# Reading an antibody interface with Immunity protein 35

The target is Immunity protein 35: MVTIQEARSLLEQYFVSHPPAISGELYIAPEWYEDASDFLPVWGAREFLVDGREAFARWDNRVIFIDKQTGEVHEGMRNLHVKKVNAMSQVAAPVN

The starting antibody Fv, numbered sequentially along its heavy (H:) and light (L:) chains, is: VH: EVQLVESGGGLVQPGGSLRLSCAASGFDILDFAMHWVRQAPGKGLEWVAYIRTLILVTYYADSVKGRFTISADTSKNTAYLQMNSLRAEDTAVYYCARGYKDMSEESGELYETFYWGQGTLVTVSS VL: DIQMTQSPSSLSASVGDRVTITCRASQSIGKYLAWYQQKPGKAPKLLIYSASSLQSGVPSRFSGSRSGTDFTLTISSLQPEDFATYYCQQDERIPWTFGQGTKVEIK

Backbone model:
Amino acid sequence: MVTIQEARSLLEQYFVSHPPAISGELYIAPEWYEDASDFLPVWGAREFLVDGREAFARWDNRVIFIDKQTGEVHEGMRNLHVKKVNAMSQVAAPVN
Amino acid sequence: EVQLVESGGGLVQPGGSLRLSCAASGFDILDFAMHWVRQAPGKGLEWVAYIRTLILVTYYADSVKGRFTISADTSKNTAYLQMNSLRAEDTAVYYCARGYKDMSEESGELYETFYWGQGTLVTVSS
Amino acid sequence: DIQMTQSPSSLSASVGDRVTITCRASQSIGKYLAWYQQKPGKAPKLLIYSASSLQSGVPSRFSGSRSGTDFTLTISSLQPEDFATYYCQQDERIPWTFGQGTKVEIK
Repeated sequence: MVTIQEARSLLEQYFVSHPPAISGELYIAPEWYEDASDFLPVWGAREFLVDGREAFARWDNRVIFIDKQTGEVHEGMRNLHVKKVNAMSQVAAPVN
Repeated sequence: EVQLVESGGGLVQPGGSLRLSCAASGFDILDFAMHWVRQAPGKGLEWVAYIRTLILVTYYADSVKGRFTISADTSKNTAYLQMNSLRAEDTAVYYCARGYKDMSEESGELYETFYWGQGTLVTVSS
Repeated sequence: DIQMTQSPSSLSASVGDRVTITCRASQSIGKYLAWYQQKPGKAPKLLIYSASSLQSGVPSRFSGSRSGTDFTLTISSLQPEDFATYYCQQDERIPWTFGQGTKVEIK
């Protein structure tokens, strides 16, 4: 089973290989979502997620799931996973 | 065509709870930031909470952190404000407001933001 | 948080008067400043967004301007329906913050 800390590291590696097109400094928030199968990270520009500057908010339809068993990182579209995402619970990793 | 209708206000004792609803029509709340803003009787406007459902981000005013929770149900096109541990100073008319979809100047929808509902009154008194 | 200092807190004016209301931000907010009109018992109504852009359906006697962190709402010729309370609001960042309001009253 992949821990949220391991999932965060996998996501960081994923973004090195697949740099996201965002305005601002890439930031992965400590508070995420999860269900039995996947983590759903919250990510985007630091200028939005930390400083509240809405001009830096992502507007795209992307979601990233991280499989809890395999660690596989895969992308989907928010509007195609409405039921799944609505049923997810919040989870936080320790800040270190 | 854009409408926001708040409901769920009422009289509640200190320490009690209420859940406010903001039913949206004419747009998809998945795509827009949604805000709650309150106004105490005879006072100015105070921002309370923010949700951007598309990217799963929430923010709260310091005065309500830990007590209030904003959420959305995109299948009902409705935003919610769960208010717990209510205090007398929470007495206000609560408005929901539509915020930005996309702040790019290339988006025509920037110029049609900041719609407000009619408000719902919350009174917290013994 | 960005503080919005609005002045005056109230004013008395006659129909036909030119009215100016000012708002100062505690730090740079660019053009991310809105002006609202509010009448008793009603929700705020957006007049001006992006400092100077007139919202659809708002009369052209309303205008907004910006100089650095100082913002001005002007009503060029006050009408009977313009007696209300006016608020500025910055939307450069969360949390939204509002000026204290300016009540425009009949002289």

Every structure and effect here is a computed prediction, without experimental confirmation.

## CDR-H2 and the target's hydrophobic residues

With H:L56Y and H:Y59H, the binder may well bind less avidly than the starting design, our current lead. H:Y56 keeps the leucine's contacts with target Y33, L40 and V85 (target residues carry no prefix), adding V63 and a backbone hydrogen bond to Y33. However, H:H59 loses the tyrosine's hydrogen bonds to the F48 and L49 backbone. That loss may outweigh the gains, though neither replacement is isolated.

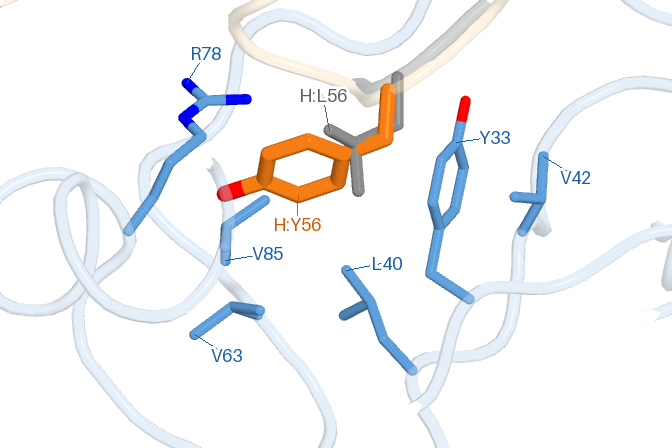
H:L56Y near target Y33, L40 and V85, with the old side chain gray, the new one orange and target residues blue. In every panel, a dashed line is a polar contact in that particular model; the description keeps to bonds found in a majority of the models.

Scoring H:L56G alone suggests much poorer binding. Glycine has no side chain to cover Y33, L40 and V85, and neighboring H:L54 and H:V57 lose contacts too. Hydrophobic bulk here probably helps seat the loop.

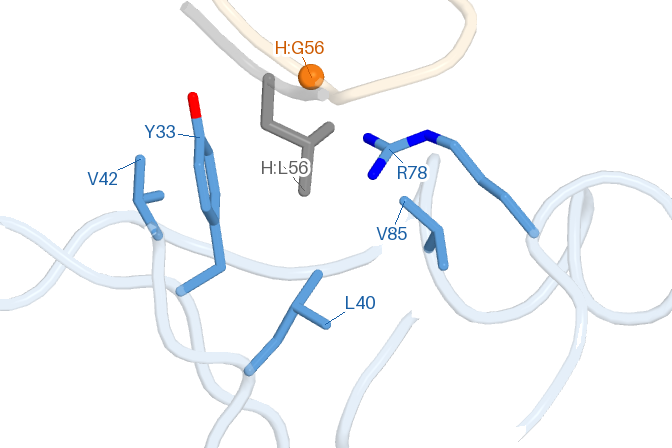
H:L56G with target Y33, L40 and V85.

## Around E54 and W59

Compared with the current lead, the binder carrying H:F32Y, H:R52N and H:Y100R shows a predicted gain in affinity. H:N52 gives up arginine's salt bridge to E54 and settles against W59, while H:R100 in CDR-H3 forms a salt bridge where tyrosine only grazed E54. H:Y32 merely brushes W59. The acid may be better served from CDR-H3, but the credit is shared, and all three replacements carry forward.

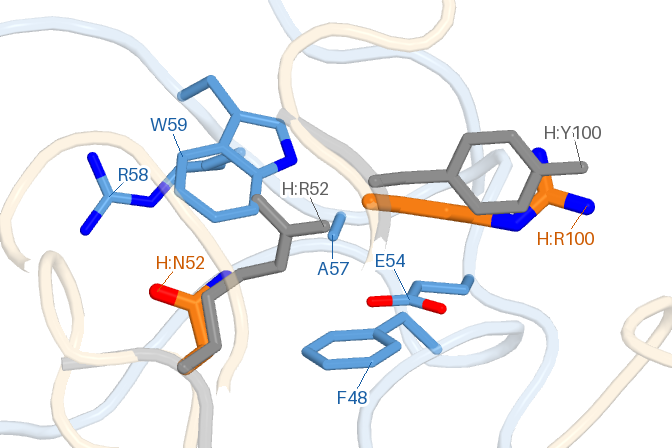
H:R52N and H:Y100R with target F48, E54 and W59.

The form with H:L30E, H:I55D and H:R100H is predicted to perform far worse than the current lead. H:L30's packing with R78 and N79 fades, as does H:I55's with F48 and R58. Histidine, mostly uncharged, loses the E54 salt bridge. Although both new acids lie near arginines, neither pairs with one, so these sites seem to prefer nonpolar contact.

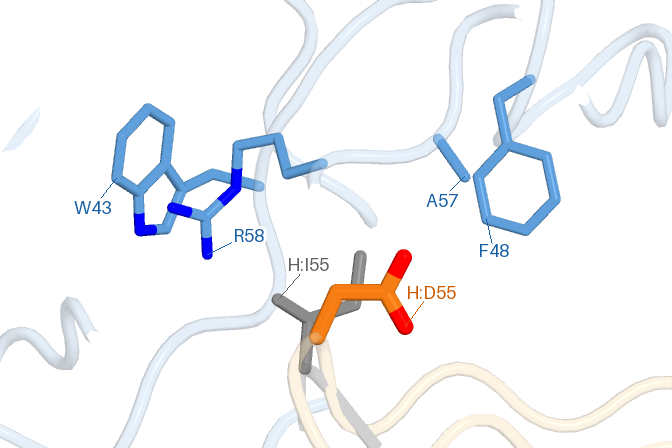
H:I55D with target F48, A57 and R58.

Think of H:I55L with L:I94F as a predicted upgrade to binding. H:L55 retains the contacts with F48 and R58. In CDR-L3, L:F94 keeps the backbone hydrogen bond to G52 and adds packing against G52 and E54, plausibly because a flat ring fits well over glycine. Their separate contributions are unknown, and both join the lead.

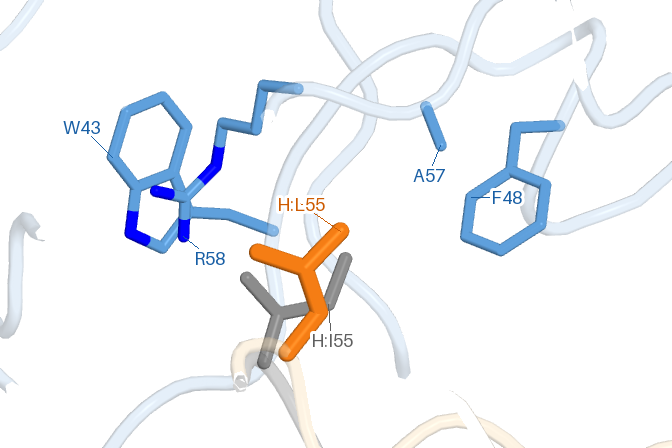
H:I55L with target W43, F48 and R58.

The next step evaluates H:Y32D with H:Y50L, and this binder is expected to bind far more weakly. H:Y50 lay against F48 and E54 and hydrogen-bonded to E54; the shorter leucine, lacking a hydroxyl, holds neither. H:D32 loses only a glancing contact with W59, making the loss of H:Y50 the likelier cause.

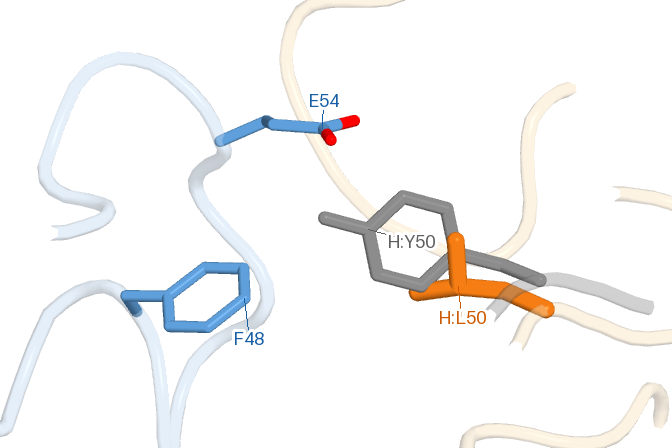
H:Y50L with target F48 and E54.

## The heavy-chain loops between W59 and R78

With H:N52R, H:L54F and L:E92D, the binder may well bind far less avidly. The restored arginine loses the W59 contact without recovering its E54 salt bridge. H:F54 still meets R78 but surrenders leucine's contacts with W59 and N61 and its backbone hydrogen bond to R78. L:D92 preserves the R53 salt bridge, which suggests that the larger heavy-chain residues fit poorly.

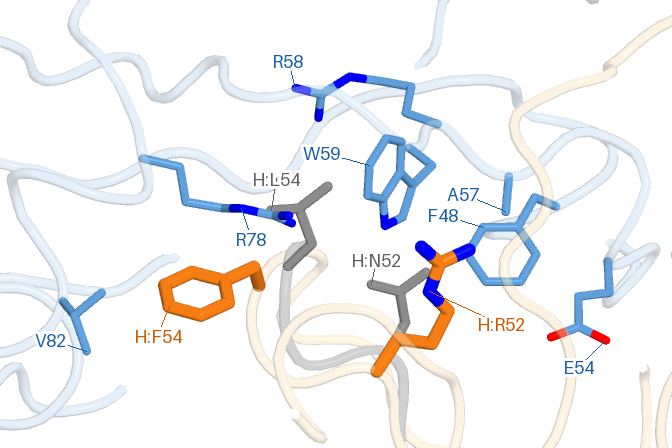
H:L54F and H:N52R with target E54, W59 and R78.

Scoring H:K101G with H:E112L suggests essentially unchanged binding, so the lead stays. H:101 only skims W59 as either lysine or glycine, and H:112 has no lasting target contact in either form. Neither side chain appears to contribute much.

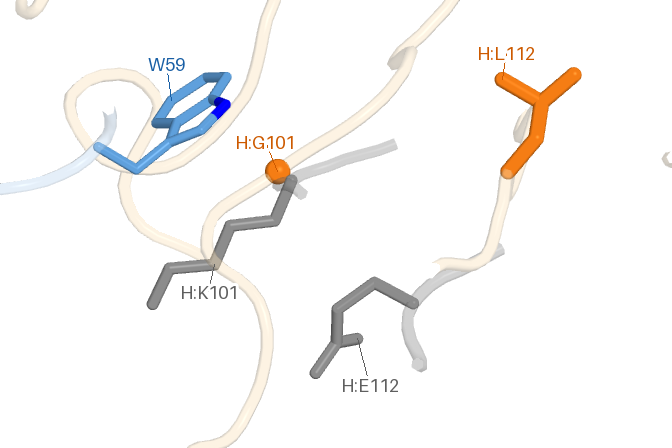
H:K101G and H:E112L with target W59.

The binder carrying H:L30N, H:M103Y and L:E92D shows a predicted loss of affinity. H:Y103 reaches A55 where methionine had no stable contact, and L:D92 again pairs with R53. In CDR-H1, however, H:N30 lacks leucine's packing against R78 and N79, which may cost more than the tyrosine adds.

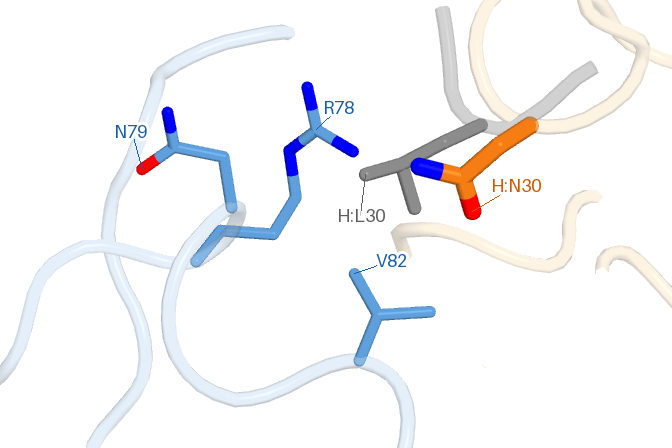
H:L30N with target R78, N79 and V82.

The H:L30H form is predicted to perform worse than the current lead. Histidine makes no stable target contact, and the hydrogen bond from H:D73 to N86 disappears. This step isolates the position and agrees with the glutamate and asparagine variants: leucine probably suits the nonpolar stem of R78 better than a polar group does.

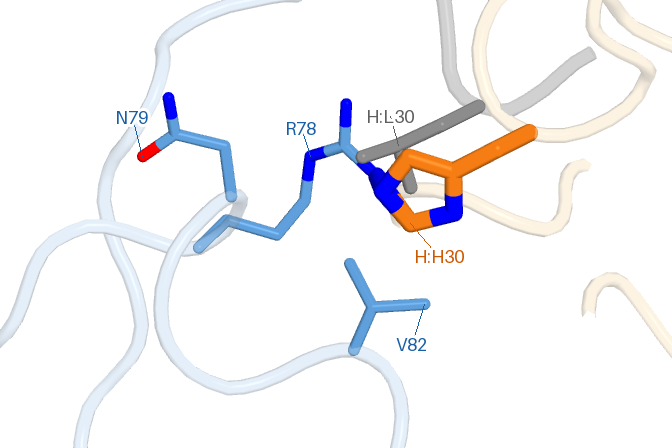
H:L30H with target R78, N79 and V82.

## CDR-L3, the heavy chain and the F48–W59 stretch

Think of H:K101P, L:E92D and L:F94I together as a large predicted downgrade. This time L:D92 loses the R53 salt bridge, while L:I94 keeps its backbone hydrogen bond to G52 but no longer covers that residue. H:P101 loses the faint W59 contact, and its rigid backbone may also distort CDR-H3.

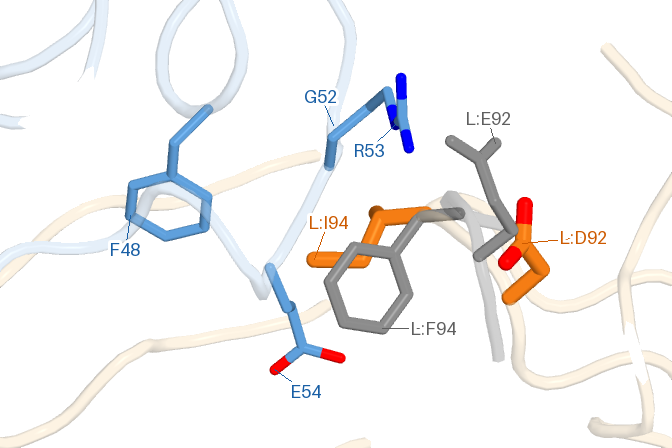
L:F94I and L:E92D with target G52, R53 and E54.

Evaluated next, the binder with H:N52V and H:K101V is expected to bind far more weakly. H:V101 gains packing with W59, but H:V52 loses it and only grazes F48, while contacts slip at H:L56, H:V57 and H:Y59. Since H:101 tolerated glycine, the likelier cause is that branched valine cannot support CDR-H2 as asparagine does.

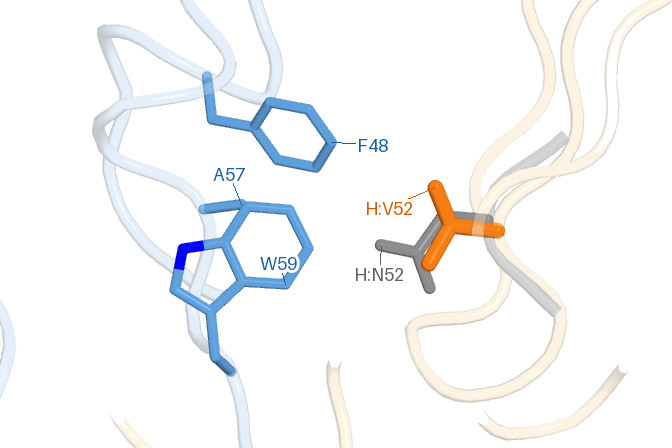
H:N52V with target F48, A57 and W59.

With H:Y32M, H:Y50K and L:R93N, the binder may well bind far less avidly. These replacements remove a light touch on W59, the tyrosine spanning F48 and E54, and an arginine lying against the like-charged R53. The complex cannot be modelled reliably, so no new contacts can explain the result.

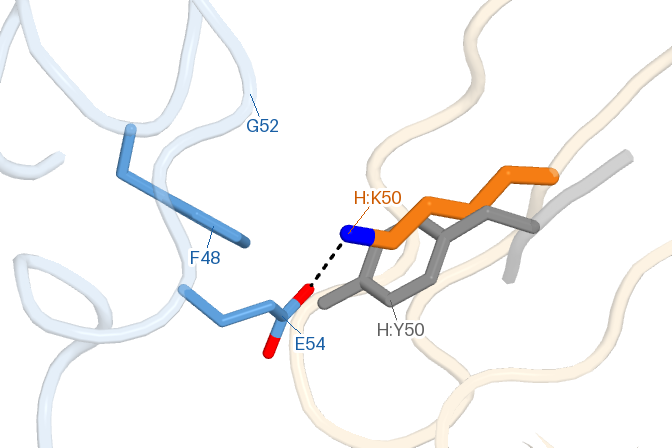
H:Y50K with target F48, G52 and E54.

Scoring L:E92Y suggests better binding, and it enters the lead. The salt bridge to R53 gives way to packing and a backbone hydrogen bond with the same residue. Elsewhere, L:W96 now meets E54 and H:A33 meets W59, although a few heavy-chain contacts lapse. An aromatic ring can lie along arginine, which may be worth more here than a charge pair.

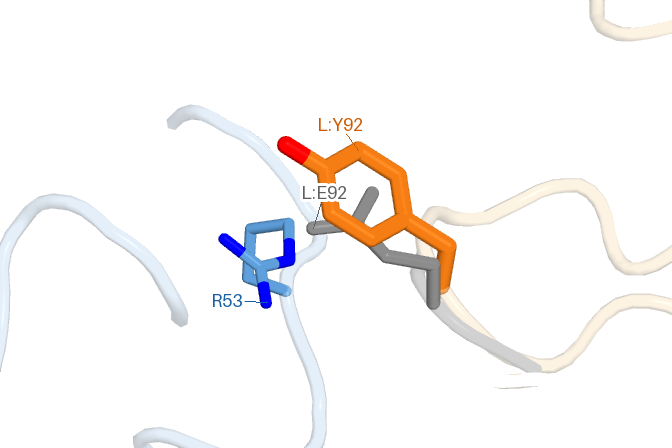
L:E92Y with target R53.

The binder carrying L:Y92Q, L:R93E and L:F94Y shows a large predicted loss of affinity. L:Y94 adds a hydrogen bond to E54, but L:Q92 loses the tyrosine's hold on R53, and L:E93 loses arginine's hydrogen bond to the D51 backbone. Those losses probably dominate, leaving the value of L:F94Y itself unknown.

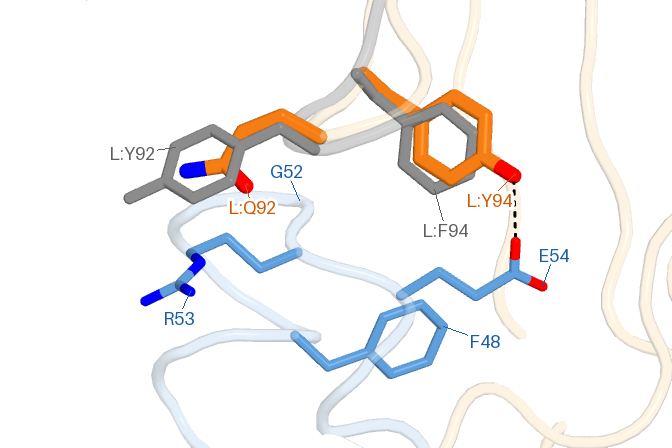
L:F94Y and L:Y92Q with target G52, R53 and E54.

## The rim beside W59

The form with H:D31Y and H:K101L is predicted to perform on a par with the current lead, which is retained. H:Y31 extends aspartate's faint W59 contact to N61 and N79 without gripping any of them. H:L101 loses the packing that lysine makes with W59 in this lead, again suggesting that the lysine is dispensable.

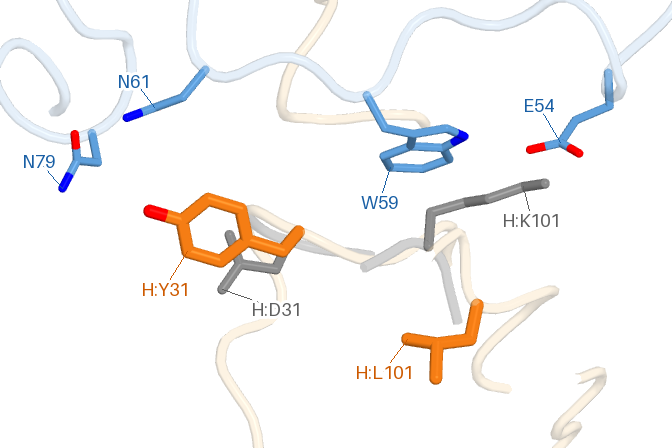
H:D31Y and H:K101L with target W59, N61 and N79.

## What the target asks of a binder

The best design overall carries H:F32Y, H:R52N, H:I55L, H:Y100R, L:E92Y and L:I94F. It has a confidently modelled interface and is predicted to bind far better than the start.

Its sequence is: VH: EVQLVESGGGLVQPGGSLRLSCAASGFDILDYAMHWVRQAPGKGLEWVAYINTLLLVTYYADSVKGRFTISADTSKNTAYLQMNSLRAEDTAVYYCARGRKDMSEESGELYETFYWGQGTLVTVSS VL: DIQMTQSPSSLSASVGDRVTITCRASQSIGKYLAWYQQKPGKAPKLLIYSASSLQSGVPSRFSGSRSGTDFTLTISSLQPEDFATYYCQQDYRFPWTFGQGTKVEIK

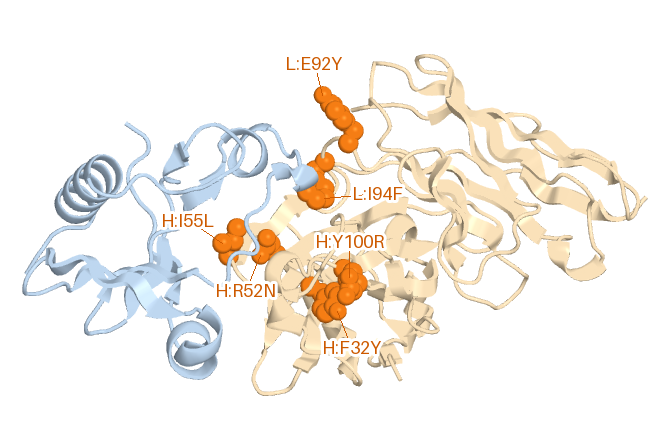
The final complex, with the target pale blue, the binder pale orange and side chains that differ from the start as orange spheres.

The predictions favor a largely hydrophobic CDR-H2, with leucines at H:54 against W59 and R78, at H:55 against F48 and R58, and at H:56 against Y33. They also favor leucine at H:30 beside R78, compact asparagine at H:52 beside W59, and tyrosines at H:50 and H:59, whose hydroxyls can bond to E54 and the F48–L49 backbone. H:R100 belongs to a favored combination, although its salt bridge is not among the final interface's steady contacts.

In CDR-L3, the predictions favor aromatic rings at L:92 and L:94, against R53 and G52, with L:R93 reaching the D51 backbone. They argue against glycine at H:56, polar residues at H:30, and acids placed simply because a target arginine is near. Combinations that replace H:Y50 or H:N52 also fare poorly, whereas H:31, H:112 and, with glycine or leucine, H:101 appear tolerant. Only L:E92Y, H:L56G and H:L30H are evaluated alone, so the other preferences are less certain.